# Side chains at the interface of a minibinder and a nucleotidyltransferase domain

The target was a nucleotidyltransferase domain-containing protein from Actinomadura craniellae.

Target sequence: MKKSERSFPVEHRRMIEAEFTAMVPEIFGDRLGFAFVFGGFGKGYGGWNHDIDMFVAVDLLPTDDGARFISWYFDLHRRLGLPPDHDYPGELVALDDLDRRLALLESRRIRGVIETQYEYEAILWADALIERKLGVVRGPAITQDGFEHVLERAARLGARWRTEIRAIRSESPEELDRLDLRRLFKGHVRYLKGPGI

Starting binder sequence: ESEAERRLIRRLQRYAERRLLNSFGEVSDEVVRELYERVEEEVRRMVEEYREKPPDLEELWVRIFRLTERFIRELRRRRA

The predicted pose of the binder on its target:
């Protein structure tokens, strides 16, 4: 029987959560802001054909421990028999840049956001912040109130964009075809890969 | 160099660019071209180091991650 035909073991899901919540604070120490698993494993349907979507926010980038994180990401996938995403081996972000990205999205309407790769990446970050999560940890680089504020900003942005989408659907439904709305709201998150070079 | 090597270089250039944008938000096209050149040089250097067998993809991705971190530190020094 092929591995993909077997149910995903509870032990593997427990290992993902346990290792993530132990290793991310171990790797980053006092530089850790917050971290979580999102995507299929965050939402609860992850299995043998899924990578582990990791979001890790740290005080500053670059950081000396970033390479250790990337190496551990690949090692975890290998040990669990899961396919890693080589193009996106985790999201490792700086808190200041996260703030800048959220501010950019807050300053724009949904019609203007999808025009650049930078805007697509900001949308992916906001979407990850809104999604159901696994293994949520907060570290010393952000206060509990600060972390809650980040999540509230993302939720407010999502609510505003849902309102804008409804208006576009009513007034100009063909414009919706240019917007990849599945990545914004319904648990159907896909990473938007940029245009090929 | 082979077509497969060129495709690998382009994938790593896009990866490095994404890491750069995660740190700076927006950067000039000139800065991106500079990063692309360094990624290409590093890939060619690693290929030379592994003359008898292809390099491990995990090792290559970690190398490009480190290269990008150094590039970001250089840019911050230029701005200071």
């Amino acid at each position: 029987m092929k591995k993909s035909e077997r149910s995903f073991p509870v032990e593997h899901r427990r290992m993902i959560e346990a290792e993530f919540t132990a290793m991310v604070p171990e790797i980053f120490g006092d530089r850790l802001g917050f971290a979580f698993v999102f995507g299929g494993f965050g939402k609860g349907y992850g299995g043998w054909n899924h990578d582990i979507d990791m979001f890790v926010a740290v005080d500053l980038l670059p950081t000396d421990d970033g390479a250790r994180f990337i190496s551990w990401y690949f090692d975890l996938h290998r040990r669990l028999g899961l396919p890693p995403d080589h193009d996106y081996p985790g999201e490792l972000v700086a808190l200041d840049d996260l703030d800048r990205r959220l501010a950019l999205l807050e300053s724009r309407r949904i019609r203007g956001v999808i025009e650049t790769q930078y805007e697509y990446e900001a949308i992916l970050w906001a979407d990850a912040l809104i999604e159901r999560k696994l293994g949520v940890v907060r570290g010393p680089a952000i206060t509990q109130d600060g972390f809650e504020h980040v999540l509230e900003r993302a939720a407010r942005l999502g609510a505003r964009w849902r309102t804008e989408i409804r208006a576009i659907r009513s007034e100009s439904p063909e414009e919706l075809d240019r917007l990849d709305l599945r990545r914004l709201f319904k648990g159907h998150v896909r990473y938007l890969k940029g245009p090929g070079i | 160099e082979s077509e497969a090597e060129r495709r690998l270089i382009r994938r790593l250039q896009r990866y490095a660019e994404r890491r750069l944008l995660n740190s700076f938000g927006e950067v000039s096209d000139e800065v991106v071209r500079e990063l692309y050149e360094r990624v290409e040089e590093e890939v060619r250097r690693m290929v030379e180091e592994y003359r008898e067998k292809p390099p491990d993809l995990e090792e290559l991705w970690v190398r490009i991650f480190r290269l990008t971190e150094r590039f970001i530190r250089e840019l911050r020094r230029r701005r200071a």

Nothing was measured in the lab, and every structure and outcome below came from computation.

## Helix 3 and its partner on the binding face, helix 1

The model's verdict on V62I was impaired binding to the target. Val62, in the binder's helix 3, had only grazed target Ala67, Ile70 and Ser71, whereas the longer isoleucine packed against Ser71. Binder Asn22 also gained a hydrogen bond to the backbone of target Leu92. These added contacts did not explain the decline, and the starting design remained the current lead.

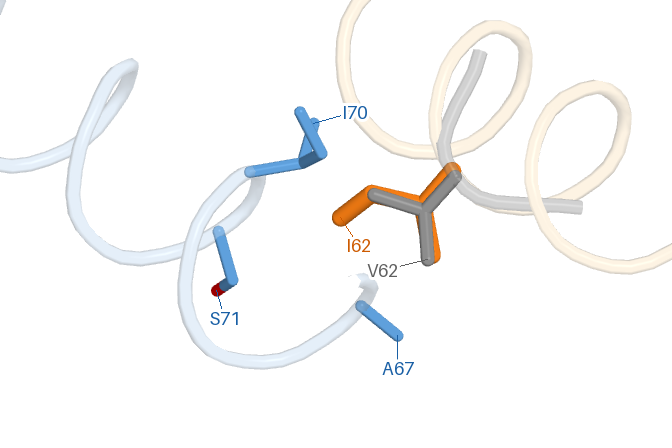
V62I beside target Ala67, Ile70 and Ser71, with the old side chain gray, the new one orange and target residues blue. Each close-up shows one of several predicted models, with close polar atoms joined by dashes; the discussion ignores those that don't recur across predictions.

Once V62A and E69D were in the sequence, predicted affinity was far lower. Both mutations shortened helix 3 side chains: the valine lying near target Ala67 and Ile70, and the glutamate resting on target Pro62. The variant had no reliable bound pose, so its contacts could not be read and neither mutation could be singled out. Both were dropped.

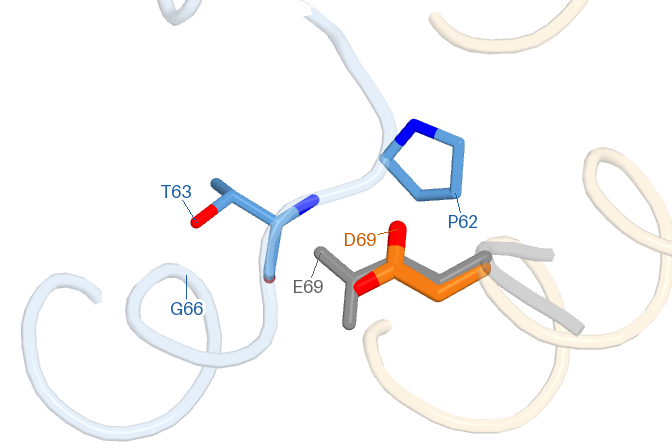
E69D with target Pro62, Thr63 and Gly66.

Applied to the current lead, R18F and R66V were predicted to disfavor binding strongly. Binder Arg18, in helix 1, had packed on target Tyr88 and formed salt bridges with Glu91 and Glu121, while binder Arg66 lay against target Ala67. Neither replacement could supply a charge, but the model could not place this variant with confidence, leaving the cause open. The lead was unchanged.

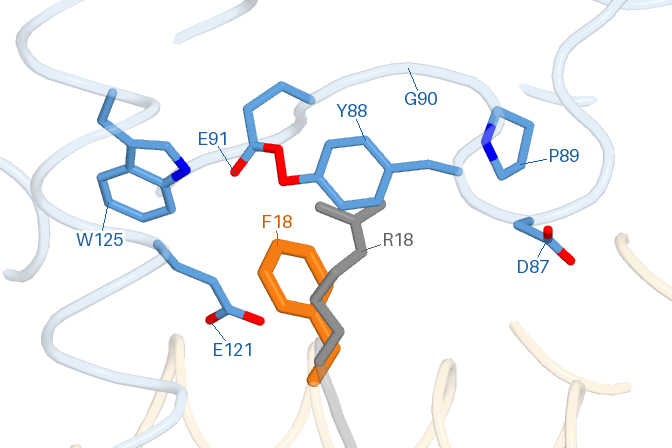
R18F with target Tyr88, Glu91, Glu121 and their neighbors.

With S23A and E69M, the current lead was predicted to be outperformed as a binder. Binder position 23, in helix 1, stayed at the margin, with alanine just brushing target Arg100. In helix 3, Met69 packed on target Thr63, where the glutamate had rested on Pro62. A flexible, nonpolar side chain may have suited this loop, and alanine generally favors helices, but the credit could not be divided. Both mutations were carried forward.

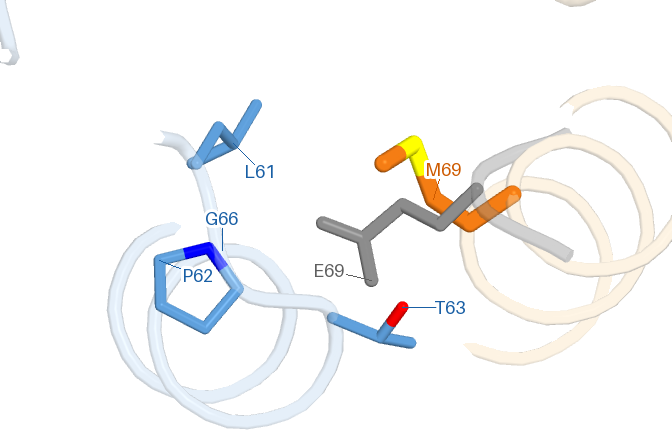
E69M with target Leu61, Pro62, Thr63 and Gly66.

Versus the current lead, W61I was predicted to bind better. The helix 3 tryptophan had packed on target Phe74, His86 and Pro89, and isoleucine kept Phe74 and His86. Meanwhile, binder Glu58 gained packing and a hydrogen bond with His86, and binder Val62 settled against target Ala67. The smaller hydrophobic side chain probably let its neighbors sit closer to the target. W61I joined the lead.

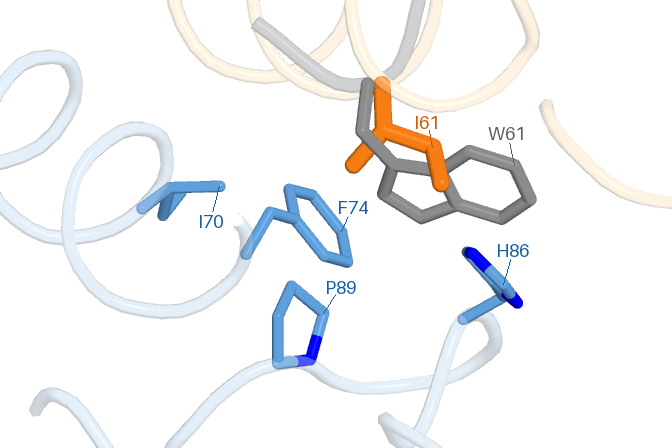
W61I with target Ile70, Phe74, His86 and Pro89.

## Helix 1 opposite target Tyr88

For R18I with E58D, the model indicated impaired binding. Binder Arg18 had been packing on target Tyr88 and hydrogen bonding to the backbone of Asp87; isoleucine lost both contacts and leaned on Gln117. Binder Asp58 kept the contact with target Phe74 and the hydrogen bond to His86, and formed a salt bridge with Arg78, but no longer packed on His86. Either mutation could have been responsible, and neither was kept.

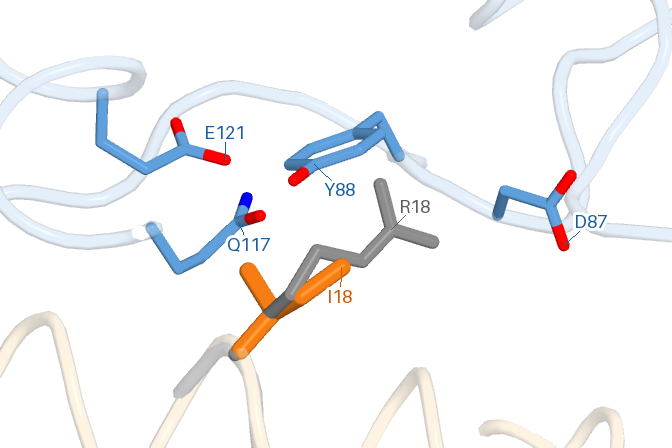
R18I with target Asp87, Tyr88, Gln117 and Glu121.

Once R18L and R66I were introduced, expected affinity was about the same. Binder Leu18 also traded target Asp87 and Tyr88 for Gln117. Binder Ile66 stayed on target Ala67 but lost the arginine's packing on Thr63 and salt bridge with Asp64. Elsewhere, binder Tyr15 gained packing on target Asp87, and binder Asn22 on Glu121, perhaps offsetting the losses. Neither arginine appeared indispensable in this combination, but the lead stayed as it was.

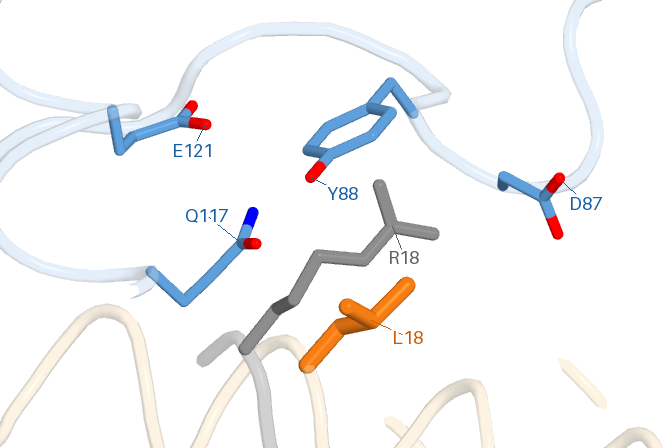
R18L with target Asp87, Tyr88, Gln117 and Glu121.

In the current lead, R18I together with N22F disfavored binding in the prediction. This time binder Ile18 packed on target Tyr88 and Leu192, again without the bond to Asp87. One helical turn away, Asn22 had hydrogen bonded to target Tyr88 and Arg101. Phenylalanine packed against both, along with Glu121 and Trp125, but could not reproduce those bonds. Extra packing may have been poor compensation in this partly charged site, although the two effects were not separated. The pair was discarded.

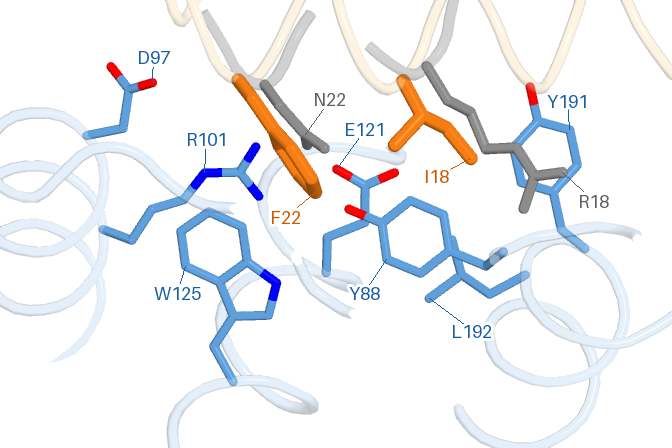
N22F and R18I with target Tyr88, Arg101, Glu121, Trp125 and Leu192.

## The middle of the two binding helices

Against F65L with M69T, the current lead was predicted to be much the better binder, and it was retained. Binder Phe65 had spanned target Leu61, Thr63, Gly66, Ala67 and Ile70, while leucine reached neither Leu61 nor Thr63. Binder Thr69 lost the methionine's hold on those same residues and rested on Pro62. Binder Val62 also came away from target Ala67 and Ile70. Together, the shorter side chains seemed to leave this surface poorly covered.

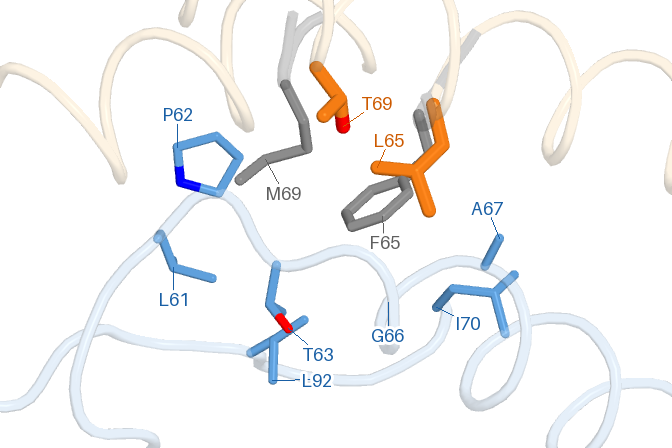
F65L and M69T with target Leu61, Pro62, Thr63, Gly66, Ala67 and Ile70.

Compared with the current lead, R19A bound better in the model. The helix 1 arginine had hydrogen bonded to the backbone of target Leu92, and alanine made no lasting contact. The pose shifted, however: binder Leu21 gained packing on target Tyr118, and binder Asn22 packed on Val93 and formed a backbone-to-backbone hydrogen bond with Ala94. Binder Phe65 and Arg66 left target Thr63. Removing the long side chain apparently let helix 1 settle against the target's strand, and R19A was carried forward.

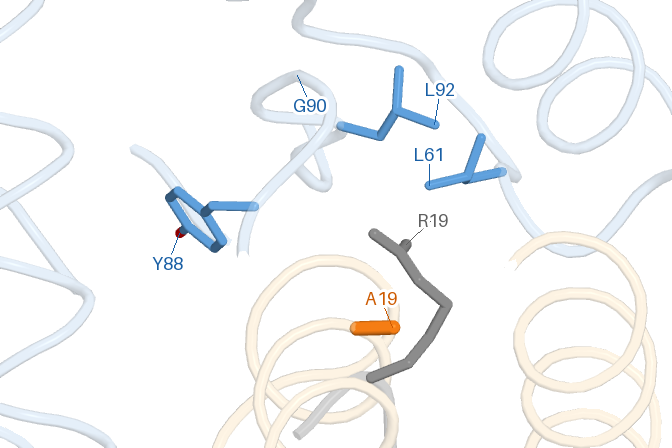
R19A with target Leu61, Tyr88, Gly90 and Leu92.

The model reported greatly impaired binding for R18E. Binder Arg18 had bonded to the backbone of target Asp87 and packed on Tyr88 and Glu121, whereas glutamate only hydrogen bonded to Tyr88. The pose moved, and binder Leu21 and Asn22 lost their packing on target Tyr118 and Val93, respectively. Since neutral leucine had been tolerated in an earlier pair, a negative charge among acidic target residues was a likelier problem than the loss of arginine alone. The lead kept Arg18.

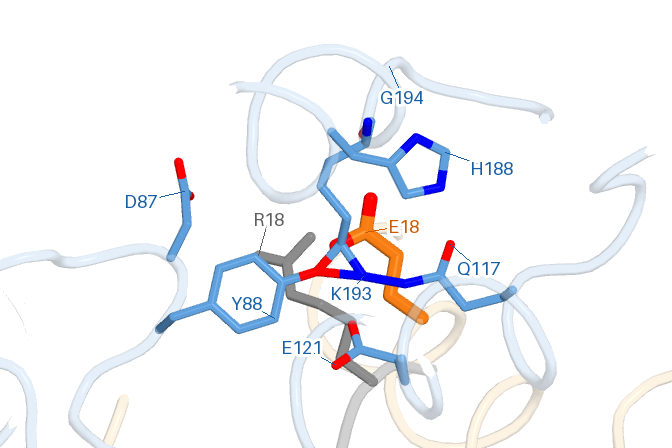
R18E with target Asp87, Tyr88, Gln117, Glu121 and other nearby residues.

## The two ends of the helix 3 contact surface

Once L57I and E58K were present, computed affinity fell sharply. Binder Leu57 and Glu58 had both packed on target His86, and the glutamate also hydrogen bonded to it and lay against Phe74. Lysine reversed the charge near target Arg78, which might have been repulsive. With no dependable pose and two simultaneous changes, that remained conjecture. Neither mutation was kept.

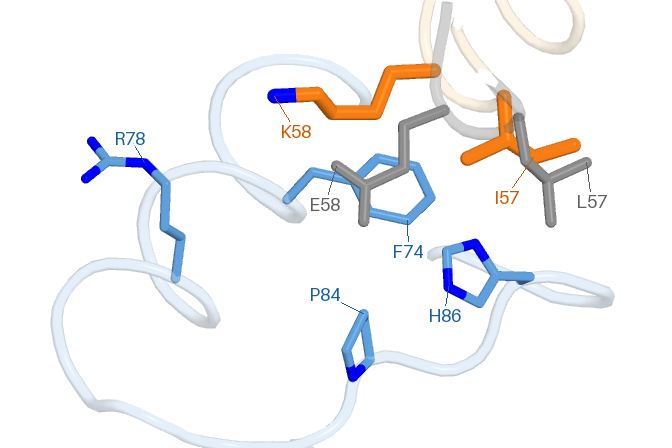
E58K and L57I with target Phe74, Arg78, Pro84 and His86.

Applied to the current lead, I72L was predicted to be roughly neutral for binding. Binder Ile72 had packed on target Pro62 in the starting design, but by now it made no persistent contact, and neither did leucine. Exchanging similar side chains away from the target plausibly mattered little. The lead retained isoleucine.

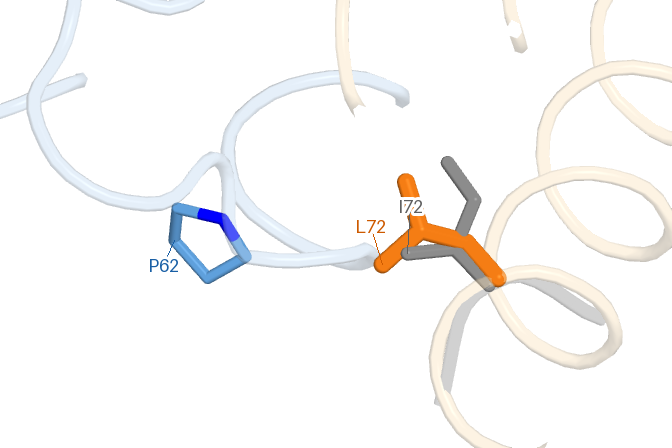
I72L near target Pro62.

Set against E58D alone, the current lead was predicted to be the far better binder. As before, binder Asp58 kept target Phe74 and the hydrogen bond to His86, gained a salt bridge with Arg78, and lost the packing on His86. Binder Asn22 also lost a hydrogen bond to target Trp125. With the charge preserved, the result suggested that glutamate's extra methylene group mattered more than the new salt bridge. The mutation was dropped.

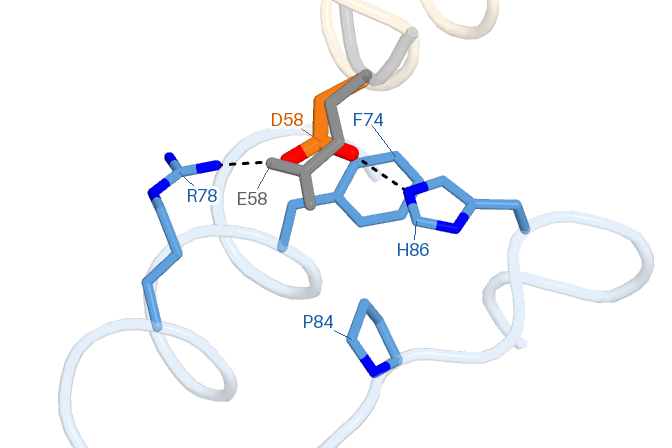
E58D with target Phe74, Arg78, Pro84 and His86.

Versus the current lead, E17K with R73E was predicted to bind far worse. In helix 1, Glu17 had packed on target Gln117 and paired with Arg190; lysine, carrying the same charge as that arginine, held neither. In helix 3, Arg73 had bonded to the backbone of target Pro62, while glutamate bonded to Thr63. The pose shifted, and binder Arg18 and Leu21 lost contacts as well. Either charge reversal could have contributed, and both were discarded.

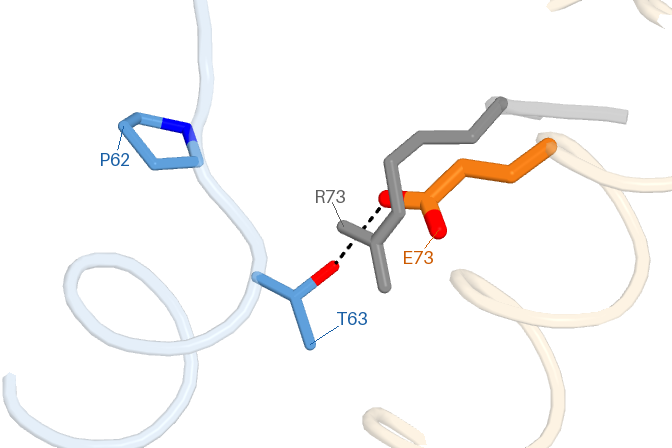
R73E with target Pro62 and Thr63.

## The end of helix 1 and the target's Phe74 patch

For A23G, the model indicated essentially unaltered binding. Binder Ala23 had only skimmed target Leu61, Leu92 and Ala94, and glycine still lay lightly against Leu92 and Ala94. The methyl group apparently added little to the interface. The lead kept alanine.

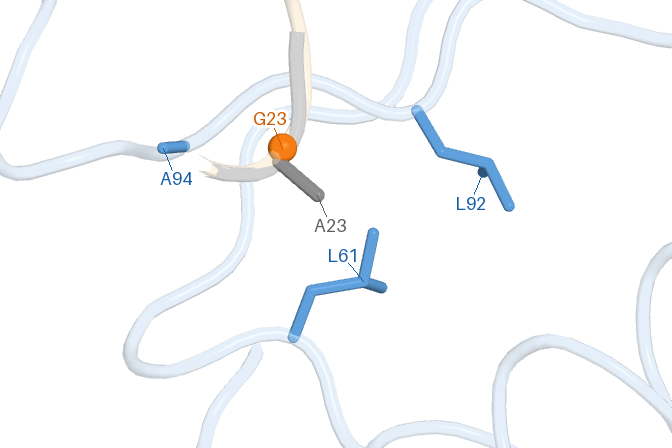
A23G with target Leu61, Leu92 and Ala94.

Once A23P was in the sequence, predicted affinity was much lower. The backbone of binder Pro23 hydrogen bonded to target Arg100, but binder Leu21 left Tyr118, and Asn22 lost both its packing on Val93 and its backbone bond with Ala94. Proline restricts the backbone and lacks an amide hydrogen, so it probably distorted a helix end that had accepted serine, alanine and glycine. It was not kept.

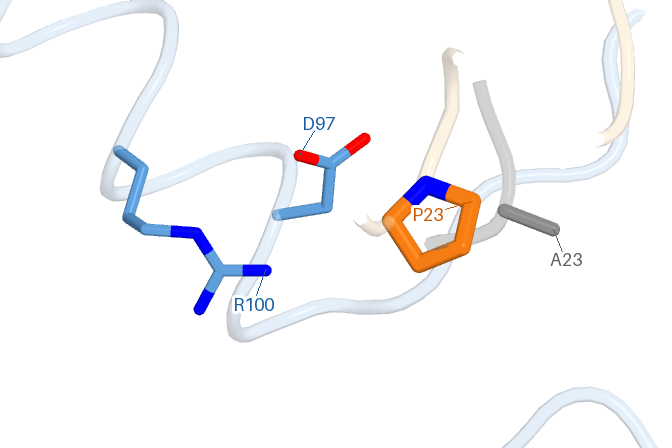
A23P with target Asp97 and Arg100, the old binder superimposed on the new pose.

Applied to the current lead, Y36K and E58I strongly disfavored predicted binding. Binder Tyr36, in helix 2, had made only glancing contact with target Arg190, and lysine made no stable contact. Binder Ile58 stayed on target Phe74 but lost His86 altogether, while helix 1 lost its packing on Tyr118 and Val93. The loss of His86 echoed E58D, although a contribution from Y36K could not be excluded. Both were dropped.

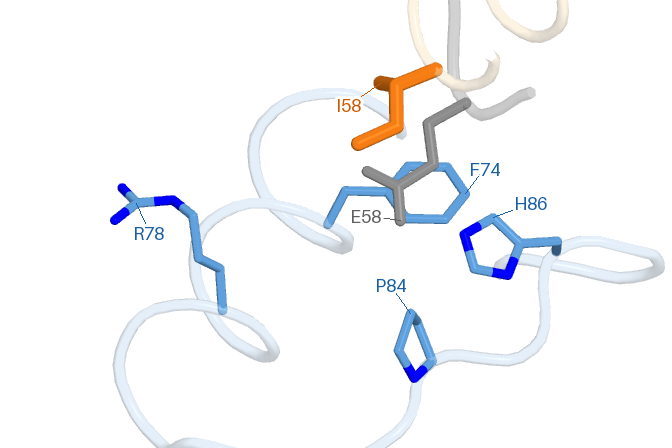
E58I with target Phe74, Arg78, Pro84 and His86.

## The whole interface

The best design carried R19A, S23A, W61I and E69M. It was predicted to bind far better than the starting design, with a confidently modelled interface.

Final binder sequence: ESEAERRLIRRLQRYAERALLNAFGEVSDEVVRELYERVEEEVRRMVEEYREKPPDLEELIVRIFRLTMRFIRELRRRRA

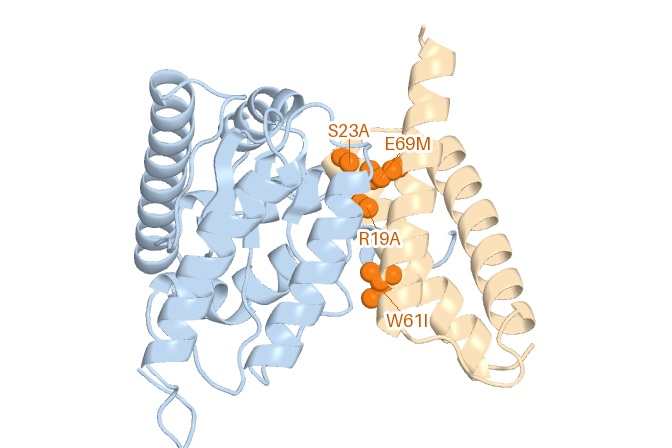
The final complex, with the target pale blue, the binder pale orange and side chains that differ from the start as orange spheres.

On helix 1, the predictions favored a small side chain at binder position 19, which accompanied closer contact with the target's strand at Val93 and Ala94. Beside it, Leu21 packed on target Gln117 and Tyr118, and the polar Asn22 hydrogen bonded to Tyr88, Arg101, Glu121 and Trp125. Position 18 suited arginine, with leucine tolerated in one pairing, and position 23 accepted small residues. Around the rim, binder Arg11 paired with target Asp87, Glu26 with Arg100, and Glu17 and Asp29 with Arg190.

On helix 3, the predictions favored glutamate at position 58, long enough both to pack on target His86 and to hydrogen bond with it. Next came nonpolar side chains of fitting size: isoleucine over tryptophan at 61, against Phe74 and His86, and valine at 62, against Ala67 and Ile70. Phe65 and Met69 covered the adjoining helix and loop, though their value was tested only in paired mutations.

The clearest changes to avoid were a negative charge at 18, proline at 23, aspartate at 58 and, less severely, isoleucine at 62. Shortening positions 65 and 69 together, or reversing the charges at 17 and 73 together, was also strongly disfavored. Overall, the predictions favored side chains that let their neighbors sit well against the target, even at the cost of a contact of their own.